Client: Which surface of the S23 ribosomal protein does this nanobody cover?

The bacterial target: MKSHKDLIVYQRAMTYVKSVYDCSSTFPDSEKFGLMNQLRRAAVSIPSNIAEGAARQTKKEFVQFLYIALGSLSEVETQLELAKLLGYLKDNIILIDENSQIRRMLLKLIESLRNG

The starting nanobody: EVQLVESGGGVVQPGGSLRLSCAASGFTLSDNAMYWYRQAAGIERELIAAIFDEDAWFYVDSVKGRFTISRDNSENTMYLQMNSLRAEDTGLYYCARQKNDKYFGMMSEEAIDSWGQGTLVTVSS

Consultant: It covers the N-terminal segment and a helical face near the C-terminus, where hydrophobic side chains lie among lysines and arginines. All structures and binding outcomes here are predictions, with no measurements behind them. Numbering is sequential along each chain, not an antibody scheme.

Client: Is the first trial, N100V with D101M in CDR3, likely to harm binding?

Consultant: Yes, likely harmful, so the starting design remains the incumbent. Binder N100 only grazes target S112, but D101 forms a salt bridge with target K59 and a backbone hydrogen bond to S112. Methionine cannot keep that charge pair, which may matter, though the variant has no reliable pose to inspect.

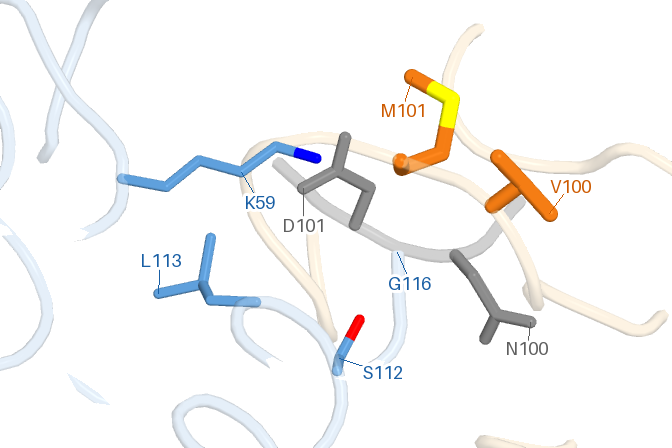
N100V and D101M near target K59, S112 and L113, with old side chains gray, new ones orange and target residues blue. Only one of the repeated predictions is pictured each time, with dashes for its possible hydrogen bonds; the text counts only contacts that most of the models share.

Client: How would you classify A56I with F58Y in CDR2: enhancing, neutral or detrimental?

Consultant: Enhancing, by prediction, and both are kept. Where alanine hardly reaches, I56 rests against target R104, M105 and K108. Y58 retains the contact with target I8 and adds Q11 and R12. The larger side chains plausibly fill the interface better, though their contributions cannot be separated.

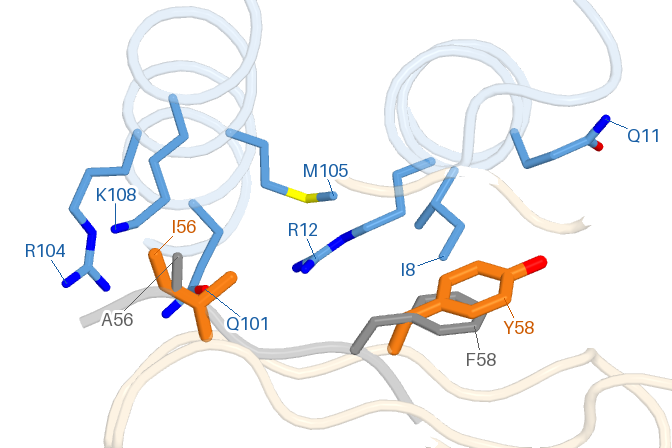
A56I and F58Y with target I8, Q11, R12, R104, M105 and K108.

Client: Explain what D55Q with K102L does to binding.

Consultant: Predicted binding is about unchanged, so neither is kept. In CDR2, glutamine trades the salt bridge to target R104 for packing on R104 and Q101, perhaps an even exchange. CDR3 position 102 only brushes target S112 with either side chain.

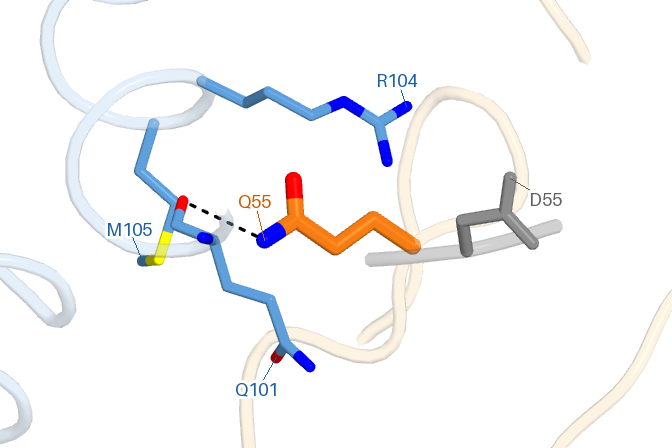
D55Q with target Q101, R104 and M105.

Client: Is the D53Y version a better binder than the incumbent?

Consultant: No, they are predicted to be on par, and D53 stays. Its salt bridge from CDR2 to target K108 becomes a hydrogen bond plus packing. Lysine has a charged tip and a greasy stem, so it may accept either partner.

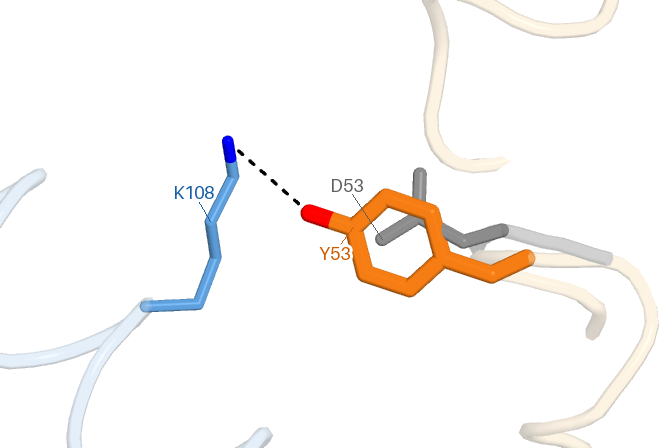
D53Y beside target K108.

Client: Could F52Y with F104P boost binding?

Consultant: Yes, it likely does, and both carry forward. The CDR2 ring at 52 shifts from target I8 to K108. In CDR3, F104 lies against target M105, K108 and L109, whereas proline sits on L109 and S112. Binder W57 also settles onto target M105 and K108. Proline may stiffen the loop and make room, but neither mutation is tested alone.

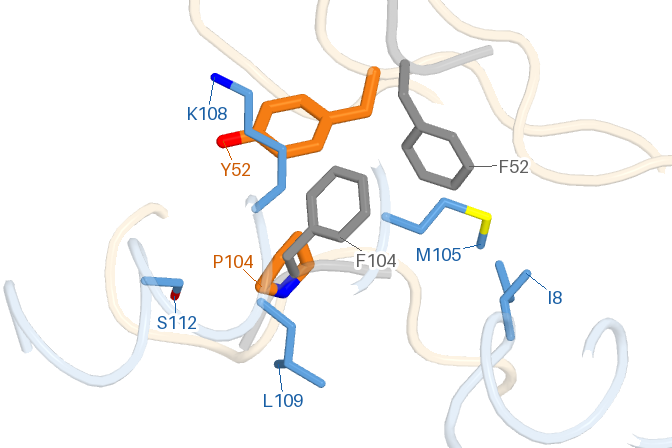
F52Y and F104P with target I8, M105, K108, L109 and S112.

Client: How does A33L with S108R compare with the incumbent?

Consultant: It outperforms it in predicted affinity and takes its place. CDR1 position 33 makes no lasting target contact before or after. In CDR3, arginine reaches target K2 and D6, which serine does not, despite lying near K2's positive charge. That reach may help, although an indirect effect of L33 remains possible.

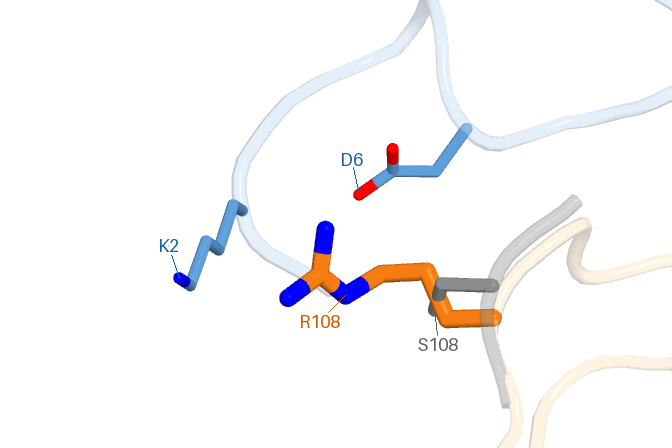
S108R with target K2 and D6.

Client: Is Y52D likely to be harmful?

Consultant: Yes, likely very harmful, so Y52 stays. In the incumbent, this tyrosine both packs against target K108 and hydrogen-bonds to it. Aspartate substitutes a salt bridge, while binder D55 loses its bridge to target R104 and binder I56 its backbone bond to target R12. Other salt bridges appear, but charge pairing apparently cannot replace the ring's fit.

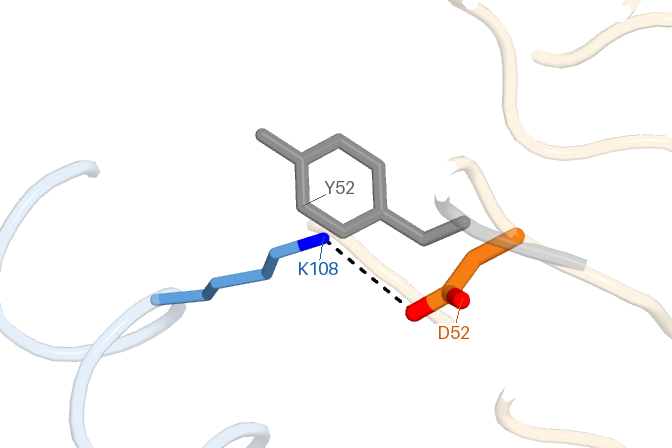
Y52D beside target K108.

Client: Is Y35R with Y103H enhancing, neutral or detrimental?

Consultant: Strongly detrimental in the predictions, and both are dropped. CDR3's Y103 nestles among target M1, L7, F62, L109 and L113; the smaller, more polar histidine keeps only M1. CDR1's Y35 skims target I8, while arginine finds no stable partner. Uncovering the hydrophobic patch is a plausible cause, though Y35R could contribute.

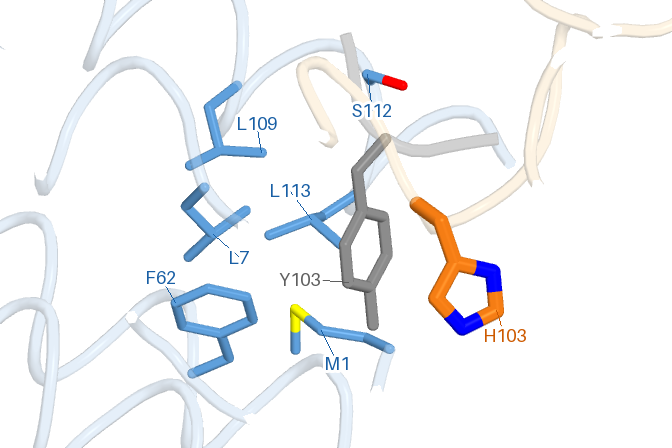
Y103H with target M1, L7, F62, L109 and L113.

Client: What does D55Q with W57V do to binding?

Consultant: It severely impairs predicted binding, so the incumbent stands. Valine keeps the backbone bond to target R12 but loses tryptophan's packing on I8, M105 and K108. Glutamine gives up the salt bridge to target R104. Since D55Q is tolerated earlier, suspicion falls on the missing CDR2 ring, but that earlier trial has a different background and partner mutation.

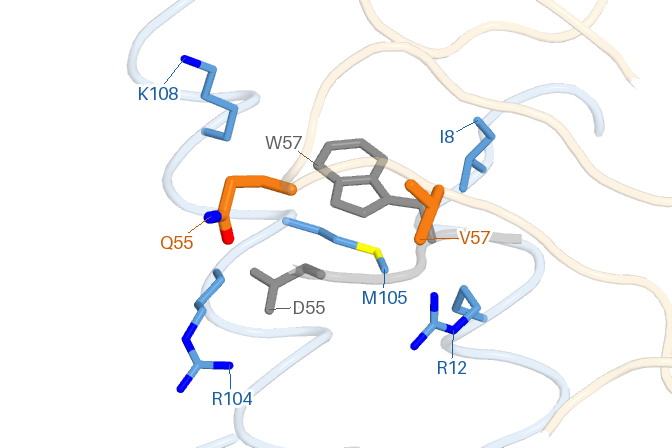
D55Q and W57V with target I8, R12, R104, M105 and K108.

Client: Does W57Y with M107R make a better binder than the incumbent?

Consultant: No, a far poorer one by prediction, and neither is adopted. Binder W57 spans both parts of the site, while CDR3's M107 pairs backbones with target D6 and leans on D6 and I8. A smaller ring and a charge beside I8 could each disrupt this, but the variant cannot be placed with confidence.

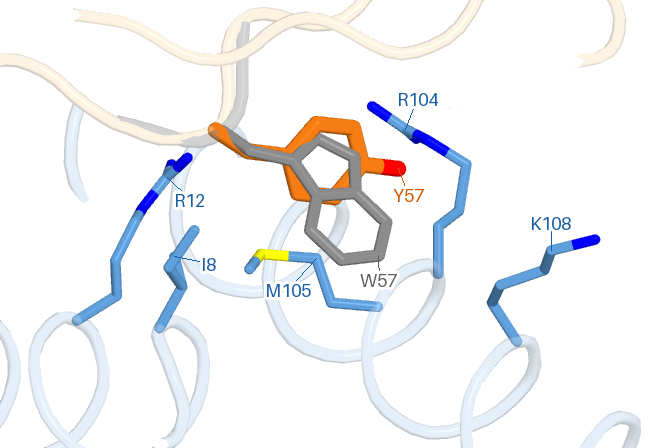
W57Y, laid onto the earlier design's pose, with target I8, R12, M105 and K108.

Client: Could M106D strengthen binding?

Consultant: Yes, it likely does, giving a new incumbent. Methionine at this CDR3 position simply packs against target M1. Aspartate keeps that contact and hydrogen-bonds to M1's backbone, and binder R108 now reaches M1 too. These gains seem to outweigh the like charge of nearby target D6.

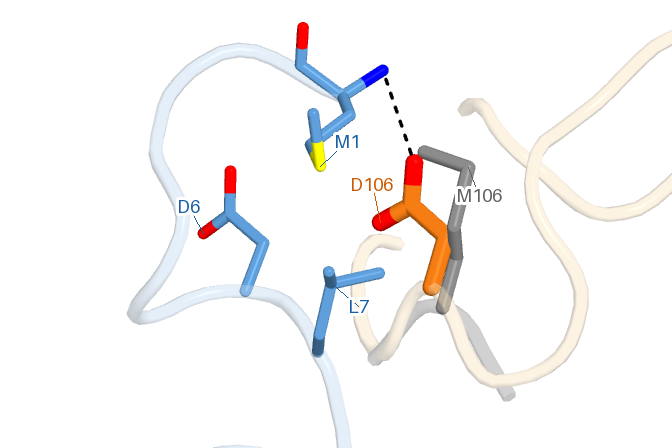
M106D with target M1, D6 and L7.

Client: How does D55G with D106S compare in affinity?

Consultant: It is predicted to fall far short of the incumbent and is set aside. Glycine loses the salt bridge and packing with target R104, and serine loses the hold on target M1, scarcely touching D6. Both loops give up an anchor, so either mutation could be responsible.

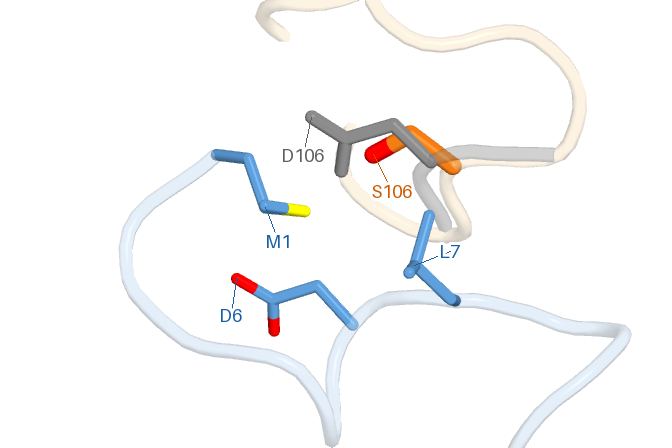
D106S with target M1, D6 and L7.

Client: Is E54D likely to hurt binding?

Consultant: No, likely neutral, and E54 stays. Neither side chain at this CDR2 position steadily contacts the target, and the charge is conserved, which probably explains the indifference.

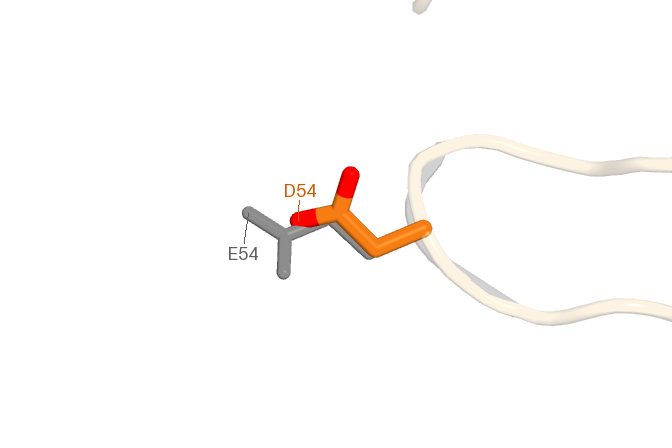
E54D, with no target residue close enough to be drawn.

Client: How would you classify W57P with G105A?

Consultant: Highly detrimental to computed affinity, so neither is kept. Proline removes the ring that covers target I8, M105 and K108. Alanine adds a methyl where CDR3's G105 makes a backbone-to-backbone hydrogen bond with target I8. Lost packing or crowding could explain it, but no dependable pose shows which.

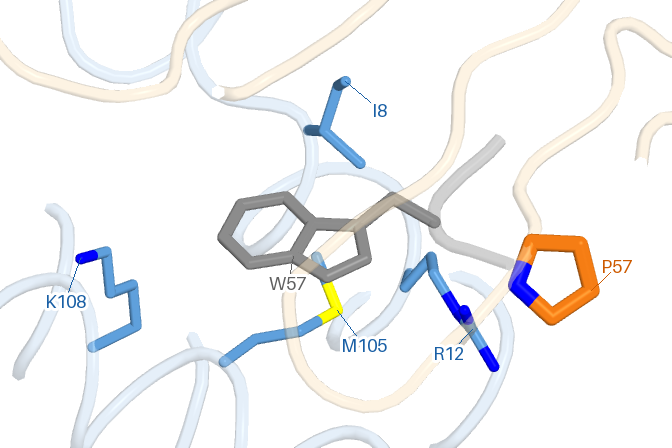
W57P, laid onto the earlier design's pose, with target I8, R12, M105 and K108.

Client: Explain the effect of G105I with R108Y.

Consultant: It sharply impairs predicted binding, and the incumbent holds. Branched isoleucine may obstruct the close backbone approach to target I8. Binder R108 lies along target M1, K2 and D6, making a salt bridge to D6 that tyrosine cannot form. Without a trustworthy pose, both explanations remain inferences.

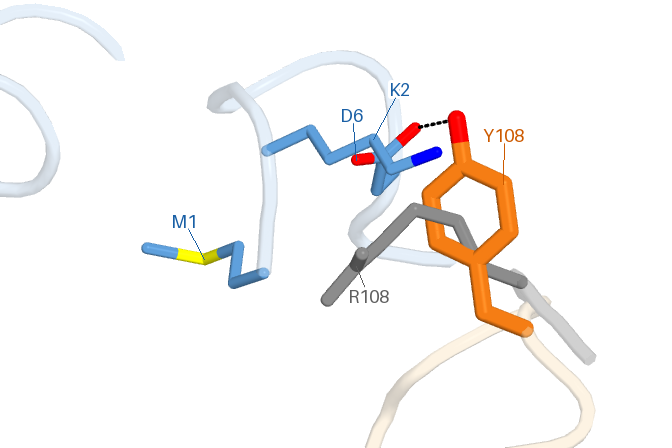
R108Y with target M1, K2 and D6.

Client: Which design comes out best overall?

Consultant: The one carrying A33L, F52Y, A56I, F58Y, F104P, M106D and S108R. It is predicted to bind far better than the start, with a confidently modelled interface.

Its sequence: EVQLVESGGGVVQPGGSLRLSCAASGFTLSDNLMYWYRQAAGIERELIAAIYDEDIWYYVDSVKGRFTISRDNSENTMYLQMNSLRAEDTGLYYCARQKNDKYPGDMREEAIDSWGQGTLVTVSS

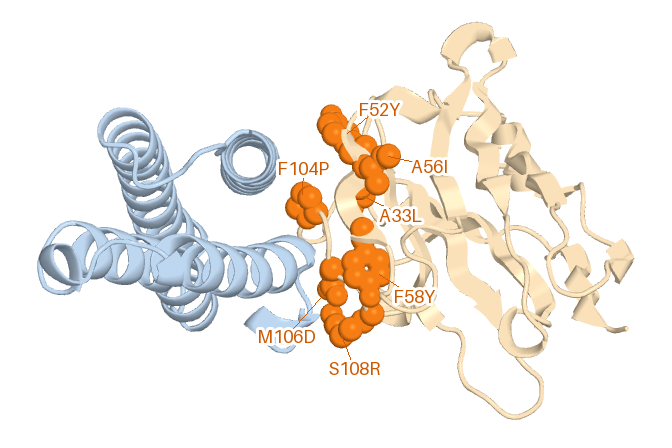
The whole final complex, with the target pale blue, the binder pale orange and side chains that differ from the start as orange spheres.

Client: What does this target want from a binder?

Consultant: The predictions favor aromatic packing flanked by well-placed polar contacts. In CDR2, that means Y52 on target K108, W57 across target I8, M105 and K108, Y58 on target I8, and D55 paired with target R104. The backbone at binder I56 and W57 holds target R12.

In CDR3, they favor Y103 against target M1, F62 and L113, compact P104 on the helix, and G105 and M107 pairing backbones with target I8 and D6. Binder D106 and R108 grip the target's N-terminal segment.

Binder positions 53, 54 and 102 appear tolerant of the changes tried. The predictions argue against trading the ring at 52 for an acid, however basic the target surface looks. From paired mutations only, they also warn against shrinking W57 or Y103, enlarging G105, or stripping the polar anchors at 55 and 106 together.